Point mutations in a minibinder against an acyl-CoA hydrolase

The target was an acyl-CoA hydrolase from the Terrabacteria group.

Target sequence: MTESDLNQLVSQTAAPQDTRPLRSQERSRTRATHTVVHGDMNGENRLFGGRLMEWIDEAAGIAARRHCGGSVTTACVDSLVFKNPAYLNEIVVIDAYVTYVGRTSLEVRVDSYVEDVATGERKQINVAYLTEVCVGEDERPRRIPFGLKLETEEQRNEWHMAQIRKMIRRERQEQGI

Starting binder sequence: SDVLDELRDMLVLLKAAAARTRNKKVGSPGEPKRKKEKMALINVMLVELKAEIKRREEREANN

Structure prediction before any mutation:
């Protein structure tokens, strides 16, 4: 199989035509801003990871609810990589956006970073991927009524990477990992 | 770079899934078709993941 054949195969596996009405990524995108205060600190004078997880979970849930138009529940956190700490009085931005929409579940990527207000420079804290499930009043999964509008090459790539994360998660579950 | 590290971890895991699928013993008449379809999907995913890793490596090298 030549490189040209592989490129053609990848192109043919692009996201299928969705029959649902589409919503843009920006429509549901959710940004939250927090100043790190003393009550947020751990014993090592860094933002407590549990507090950061709380902020991440809240922003991801809001983004998912805005996309679905209803209630959601978090099924799992697929990846949580801490790159840098955050310190007292620093400004933390939590930026959550939908990367993939399946039948009853969707993925939200959450970027967390420190913003230097004087320079505009960003120090990344974390990237997380959360799987959210659209649910009804009985807490059972429901069909998501809107697809995701894939408007850029980066959004199409993110959609495909989300499918790969889903495959890996399924493989781990089948192996009991 | 942390996203790039995550993608590389995903590549290791997806390669392992491919190896497990390739080596899986077929026990029933329908399983050869299902195995072939799963391998095809994993191979497409491997191509997509390798391409994304390469694109991000080139982007970091140009900074």
């Amino acid at each position: 199989m030549t490189e040209s054949d592989l490129n053609q195969l990848v192109s043919q596996t692009a996201a299928p035509q969705d029959t649902r009405p589409l919503r843009s990524q920006e429509r549901s995108r959710t940004r939250a801003t927090h100043t790190v205060v003393h009550g947020d600190m751990n014993g090592e004078n860094r933002l407590f990871g549990g507090r950061l997880m709380e902020w991440i979970d809240e922003a991801a849930g809001i983004a998912a609810r805005r996309h679905c138009g209803g209630s959601v529940t978090t099924a799992c956190v697929d990846s949580l990589v801490f790159k840098n700490p955050a310190y007292l009085n620093e400004i933390v931005v939590i930026d959550a956006y939908v990367t993939y929409v399946g039948r009853t579940s969707l993925e939200v990527r959450v970027d967390s970073y420190v913003e230097d207000v004087a320079t505009g420079e960003r120090k990344q804290i974390n990237v997380a991927y959360l799987t959210e499930v659209c649910v009804g009043e009985d807490e059972r999964p429901r069909r998501i009524p809107f697809g995701l509008k894939l408007e850029t090459e980066e959004q199409r790539n993110e959609w495909h990477m989300a499918q790969i994360r889903k495959m890996i998660r399924r493989e781990r579950q089948e192996q009991g990992i | 770079s942390d996203v790039l590290d995550e993608l590389r971890d995903m590549l290791v895991l997806l390669k392992a899934a491919a190896a497990r699928t390739r080596n899986k013993k077929v026990g029933s008449p329908g399983e050869p078709k299902r195995k072939k379809e799963k391998m095809a999907l994993i191979n497409v995913m491997l191509v997509e993941l390798k391409a994304e890793i390469k694109r991000r490596e080139e982007r970091e090298a140009n900074n």

Every structure and binding outcome here is a prediction drawn from a computed model of the interface, and none was measured.

1. R55M put methionine in place of an arginine on the binder's second helix that only grazed the target's Glu154 and Asn157. What followed for predicted binding was a severe impairment, and the starting sequence remained the working design. The variant could not be placed reliably on the target, so there were no new contacts to interpret. Losing a positive charge near Glu154 may have contributed, but such light contacts did not explain so large a drop.

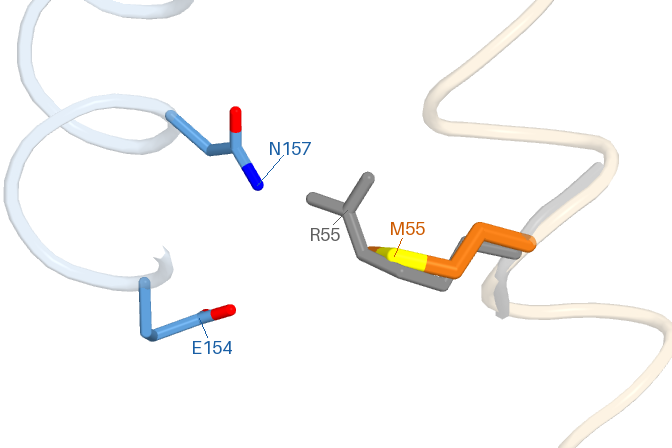
R55M laid onto the earlier design's pose near target Glu154 and Asn157, with the old side chain in gray, the new one in orange and target residues in blue. The close-ups each come from a single predicted structure, whose polar contacts are dashed; the description keeps to bonds found in a majority of the models.

2. R20N shortened an arginine on the binder's first helix that formed a salt bridge with target Glu171 and lay against target Gln175, hydrogen bonding to it. The prediction showed essentially no change from the working design, and the mutation was not kept. Asn20 gave up the salt bridge but still hydrogen bonded to Gln175. That suggested the charge was dispensable here, at least while a neutral amide maintained the polar contact.

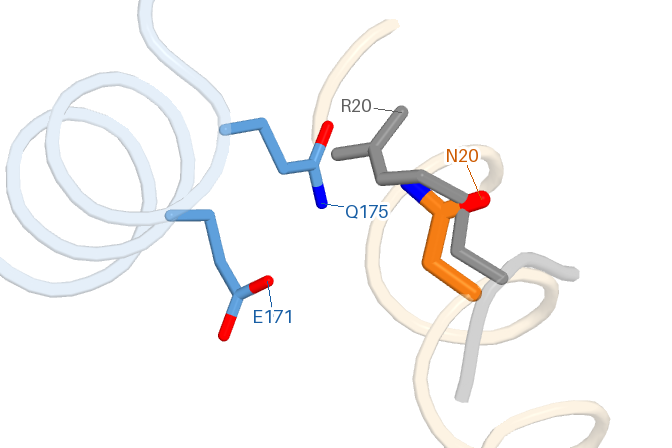
R20N on the binder, shown with target Glu171 and Gln175.

3. R20K swapped the same arginine, the partner of target Glu171 and Gln175, for lysine. According to the prediction, this variant bound far worse than the working design, so Arg20 stayed. The model gave no trustworthy bound arrangement. Since neutral asparagine had been tolerated and cationic lysine was not, hydrogen-bond geometry may have mattered more than charge: arginine and asparagine both end in planar groups, whereas lysine ends in an ammonium group. Without a pose, that remained a guess.

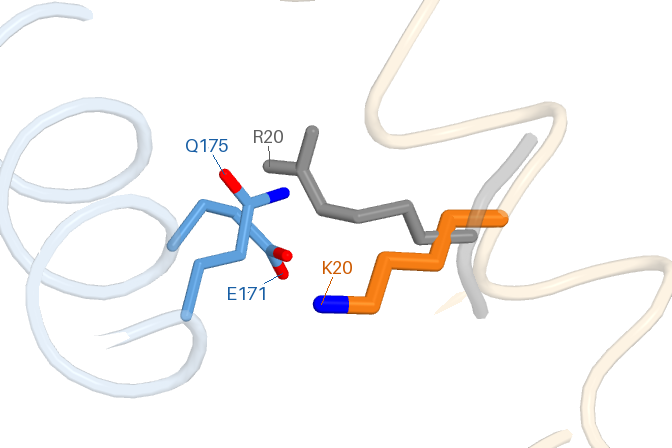
R20K on the binder, shown with target Glu171 and Gln175.

4. E48L replaced a glutamate on the binder's second helix that rested against target His160. In the model, the mutation appeared to boost binding greatly, and it became part of the working design. Leu48 sat against the same histidine, so the gain probably came from the character of the contact. A carboxylate is costly to pull out of water unless it finds a good polar partner, while leucine can cover a histidine ring without that penalty. Leucine also suits a helix and would extend the nonpolar face formed by the binder's Met45 and Leu49.

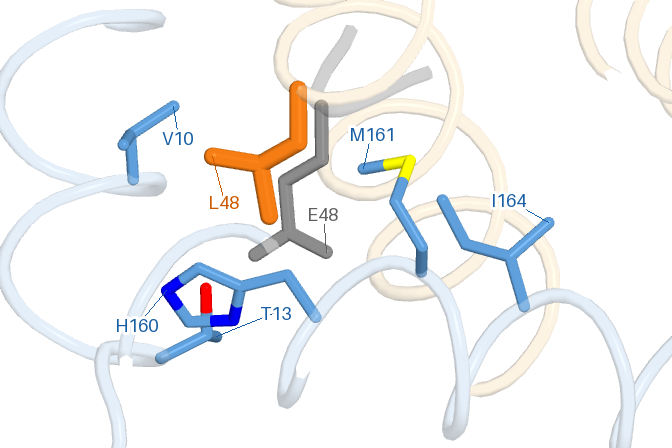
E48L with target His160 and the surrounding Val10, Thr13, Met161 and Ile164.

5. A40E introduced an acid at an alanine on the binder's second helix that made only glancing contact with target Leu9. The computed result was parity with the working design, and Ala40 was retained. Glu40 reached the target's Met1, but this brought no evident benefit. The position probably lay at the rim of the interface, where a charge could stay in water at little cost.

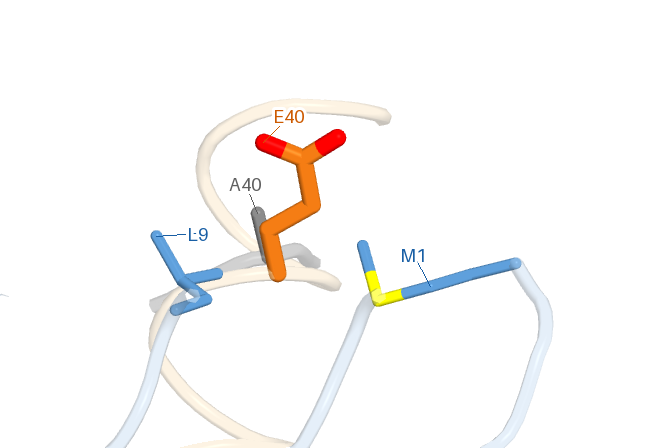
A40E beside target Met1 and Leu9.

6. D2I changed an aspartate near the start of the binder's first helix, which leaned on target Lys83 and formed a salt bridge with it. The predicted consequence was enhanced binding, and the mutation was carried forward alongside E48L. Ile2 still touched Lys83 and also met the target's Leu80 and its strand residues Gln124, Asn126 and Val127. An exposed salt bridge is often worth little because water competes for both charges, so the broader packing of a branched nonpolar side chain likely outweighed its loss.

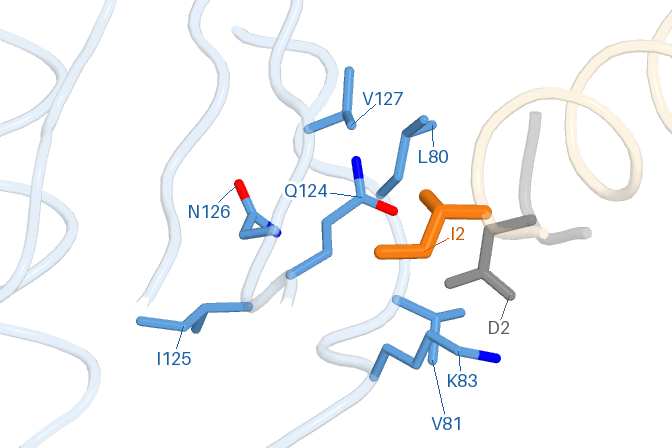
D2I among target Leu80, Val81, Lys83 and Gln124 through Val127.

7. E6Q neutralized a glutamate on the binder's first helix that contacted target Leu80 and paired with the charge of target Arg165. Modelled binding improved on the working design, and E6Q joined D2I/E48L. In place of the old contacts, Gln6 made a hydrogen bond to the backbone of target Val127, while the binder's Ile2 lost touch with Leu80. Glutamine can donate as well as accept hydrogen bonds and is easier to bury than glutamate, which may have made it the better match for the backbone of a strand.

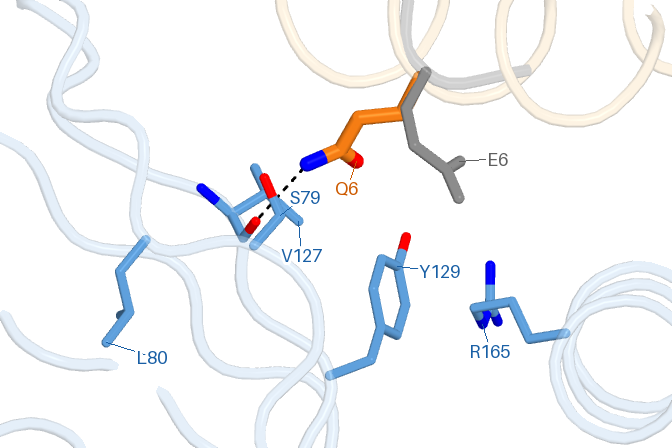
E6Q with target Ser79, Leu80, Val127, Tyr129 and Arg165.

8. L49P placed proline in the binder's second helix, at a leucine that nestled against target Ile164. The variant was predicted to bind far worse than the working design and was dropped. Pro49 still contacted Ile164 and added target Met161, but the interface shifted around it. Binder Met10 moved from the target's Arg165 and Ile168 toward Met161, binder Val3 left target Val127, and binder Leu14 and Leu48 picked up target Ile164 and Asn157, respectively. Proline lacks the backbone NH needed for helical hydrogen bonding, so a distorted helix was the likely cause.

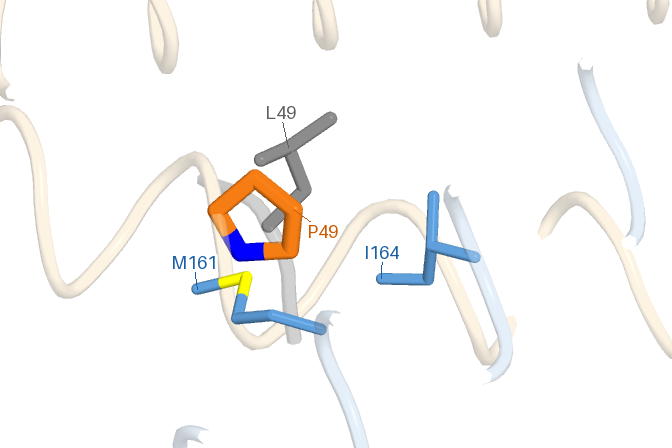
L49P next to target Met161 and Ile164.

9. E52M replaced a glutamate on the binder's second helix that touched target Met161 and sat near the like charge of target Glu154. The mutation appeared to compromise predicted binding, so Glu52 stayed. Met52 kept the Met161 contact and added target Asn157. Elsewhere, binder Val47 gained target Leu9, and target Val10 traded the binder's Val44 for Leu48. Removing a possible repulsion might have been expected to help, and the contacts did not explain the loss. One possibility was that Glu52 steadied its own helix by pairing with Arg55 or Arg56 a turn away.

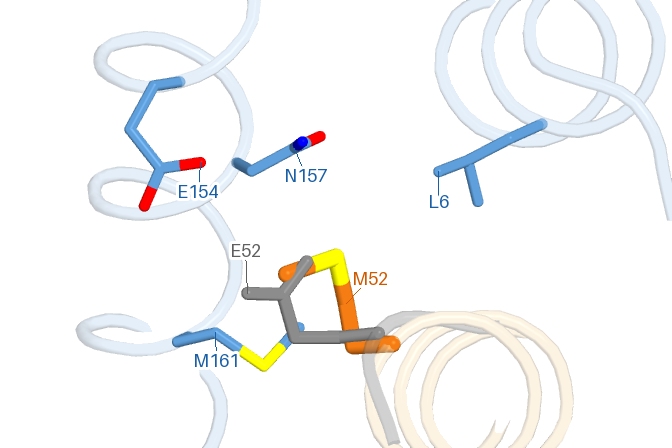
E52M with target Leu6, Glu154, Asn157 and Met161.

10. R56Y exchanged an arginine on the binder's second helix that made a salt bridge to target Glu154 but also lay close to the positive charge of target Arg109. Computed binding came out level with the working design, which was left as it was. Tyr56 merely brushed Arg109, and binder Glu52 no longer sat close to Glu154. An attraction had gone along with the like-charge pairings, and the effects may have roughly cancelled.

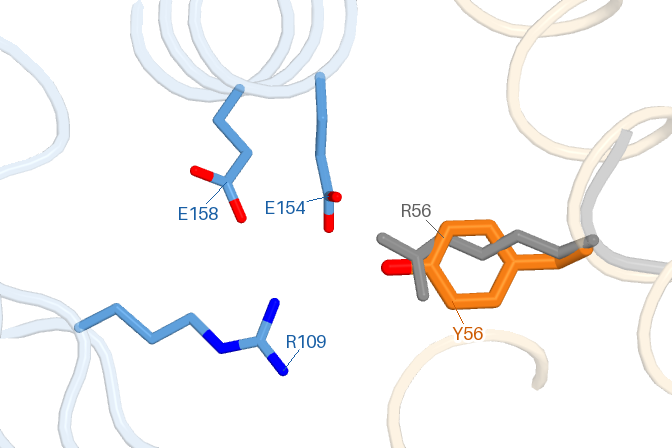
R56Y near target Arg109, Glu154 and Glu158.

11. L13S put a small polar residue at a leucine on the binder's first helix that lay against target Ile168. There was no net effect on predicted binding, and Leu13 was kept. Ser13 still contacted Ile168, which suggested that the outer part of the leucine side chain contributed little at this spot.

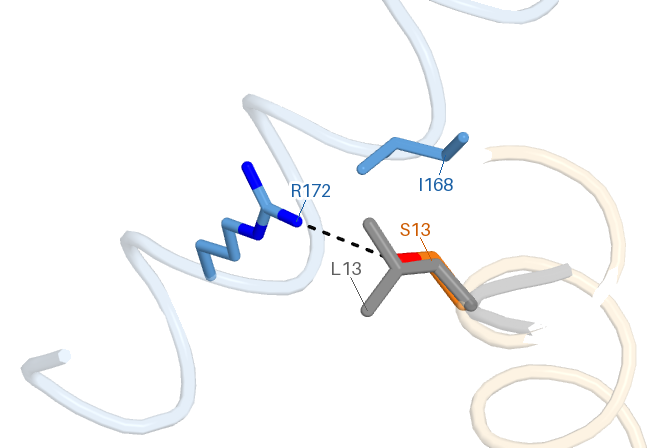
L13S with target Ile168 and Arg172.

12. A17I enlarged an alanine on the binder's first helix that touched target Glu171. The model registered no real change from the working design, and the mutation was set aside. Ile17 kept that contact and reached target Ile168 as well, but the salt bridges from binder Arg20 to target Glu171 and from binder Lys38 to target Glu174 disappeared. Any benefit from the added packing may have been offset by the disturbance to these neighbors.

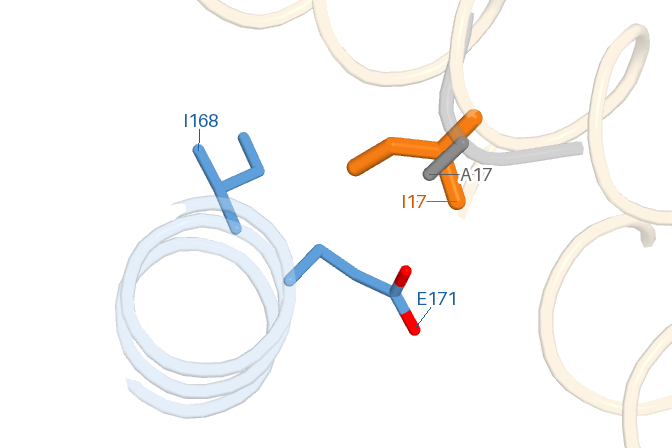
A17I beside target Ile168 and Glu171.

13. V44L lengthened a valine on the binder's second helix that fitted against target Leu9, Val10 and Thr13. According to the prediction, the variant bound about as well as the working design, so Val44 remained. Leu44 held on to Leu9 and Thr13 but lost Val10. This patch of target helix seemed to accept either aliphatic residue, with no reward for the extra carbon.

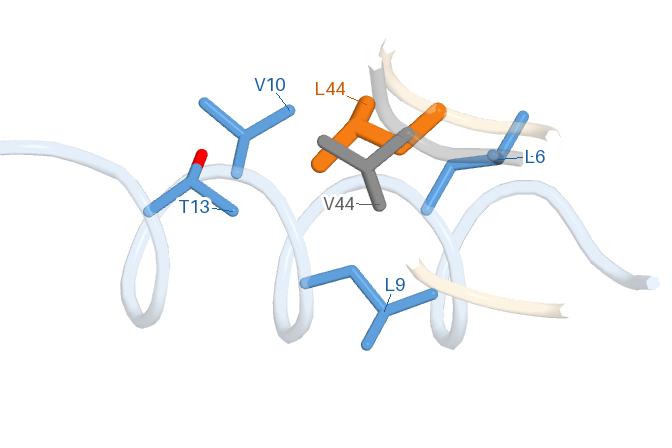
V44L with target Leu6, Leu9, Val10 and Thr13.

14. M10V shortened a methionine on the binder's first helix that stretched across target Ile164, Arg165 and Ile168. The mutation appeared to weaken modelled binding and was not adopted. Val10 was left with only a faint contact to Ile164. The binder also lost the Lys38 salt bridge to target Glu174, and its Leu41 and Leu49 came away from target Met167 and Ile164. New contacts from binder Gln6, Leu14 and Ile42 to target Ser79, Ile168 and Met167, respectively, did not compensate. Short, beta-branched valine probably could not fill the space that flexible methionine had occupied.

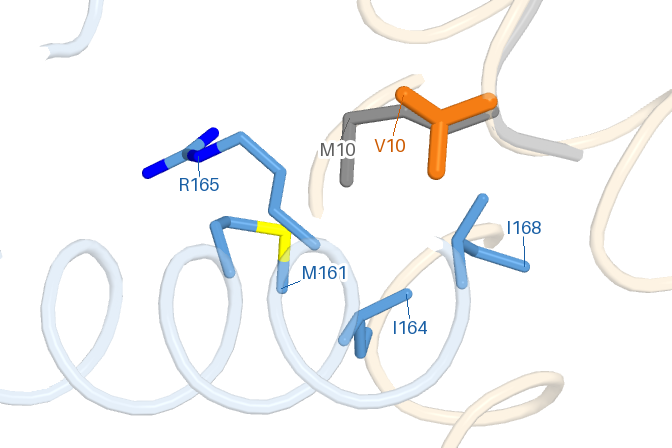
M10V facing target Met161, Ile164, Arg165 and Ile168.

15. A40Y placed an aromatic ring at the binder alanine that skimmed target Leu9. The predicted result was parity with the working design, and alanine again stayed. Tyr40 lay against Leu9 and hydrogen bonded to target Gln12. With alanine, glutamate and tyrosine all ranking alike, contacts from this position were probably too exposed to add much.

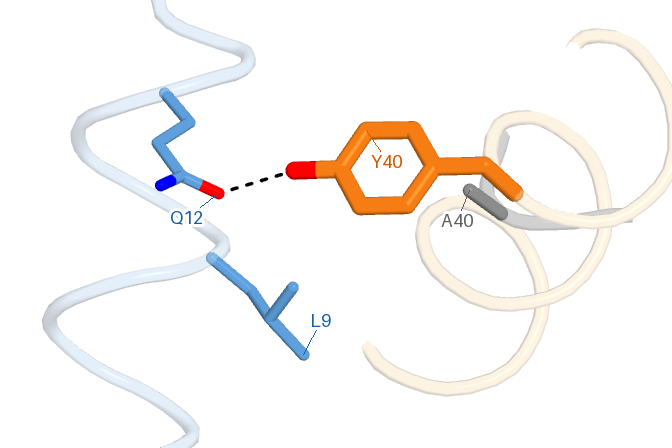
A40Y with target Leu9 and Gln12.

16. D9A removed the carboxylate from an aspartate on the binder's first helix that had no consistent contact with the target. The change had no net effect on computed binding and was not carried forward. Ala9 likewise found no lasting partner, although binder Leu48 gained a contact with target Val10. The side chain at position 9 most likely faced solvent.

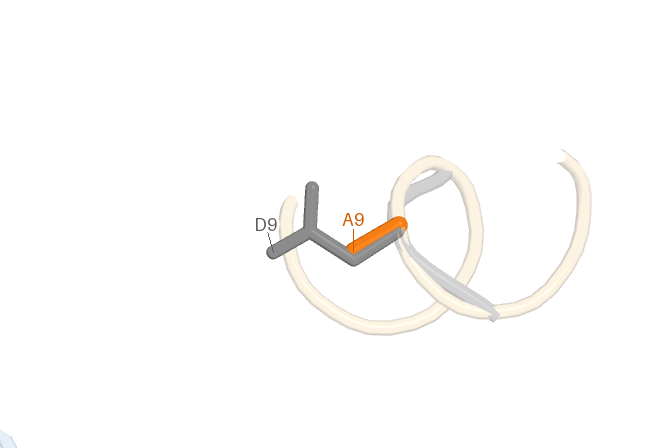
D9A on the binder, with no target residue near enough to be drawn.

The best design overall was D2I/E6Q/E48L, which was predicted to bind far better than the starting sequence and had a confidently modelled interface.

Final binder sequence: SIVLDQLRDMLVLLKAAAARTRNKKVGSPGEPKRKKEKMALINVMLVLLKAEIKRREEREANN

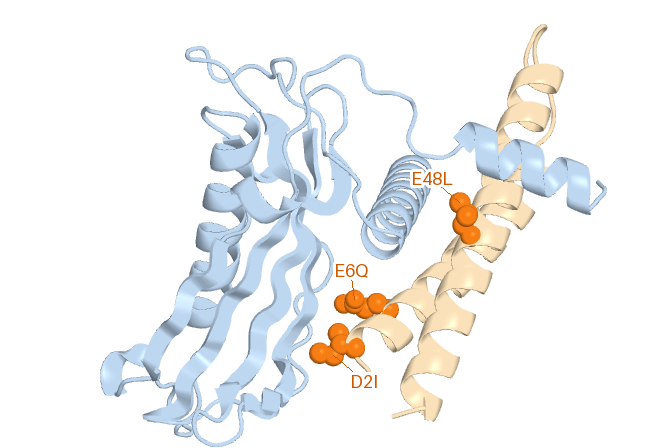
The whole final complex, with the target in pale blue, the binder in pale orange and the D2I/E6Q/E48L side chains as orange spheres.

For this target, the predictions favored a nonpolar binder face laid along the target helix from His160 to Ile168. On the binder, Leu7 and Met10 supplied that face from the first helix, and Leu41, Met45, Leu48 and Leu49 from the second. The clearest preferences were for leucine over glutamate at position 48 and for long, flexible methionine over valine at position 10. Leu7, Leu41 and Met45 were never varied, so their roles rested on modelled contacts alone. Against the target strand around Val127, the predictions favored a branched hydrophobic residue at binder position 2 and a neutral amide at position 6, even though each replaced a salt bridge.

Toward the edges of the site, the predictions favored keeping the binder's Glu52 and Arg55, along with an arginine or asparagine at position 20 to hydrogen bond with target Gln175. Binder positions 9, 13, 17, 40, 44 and 56 tolerated the mutations tried but gained nothing from them, even where contacts were added. The changes to avoid, by these predictions, were proline within the helix at position 49, a short side chain such as valine at 10, methionine at 52 or 55, and the seemingly conservative lysine at 20.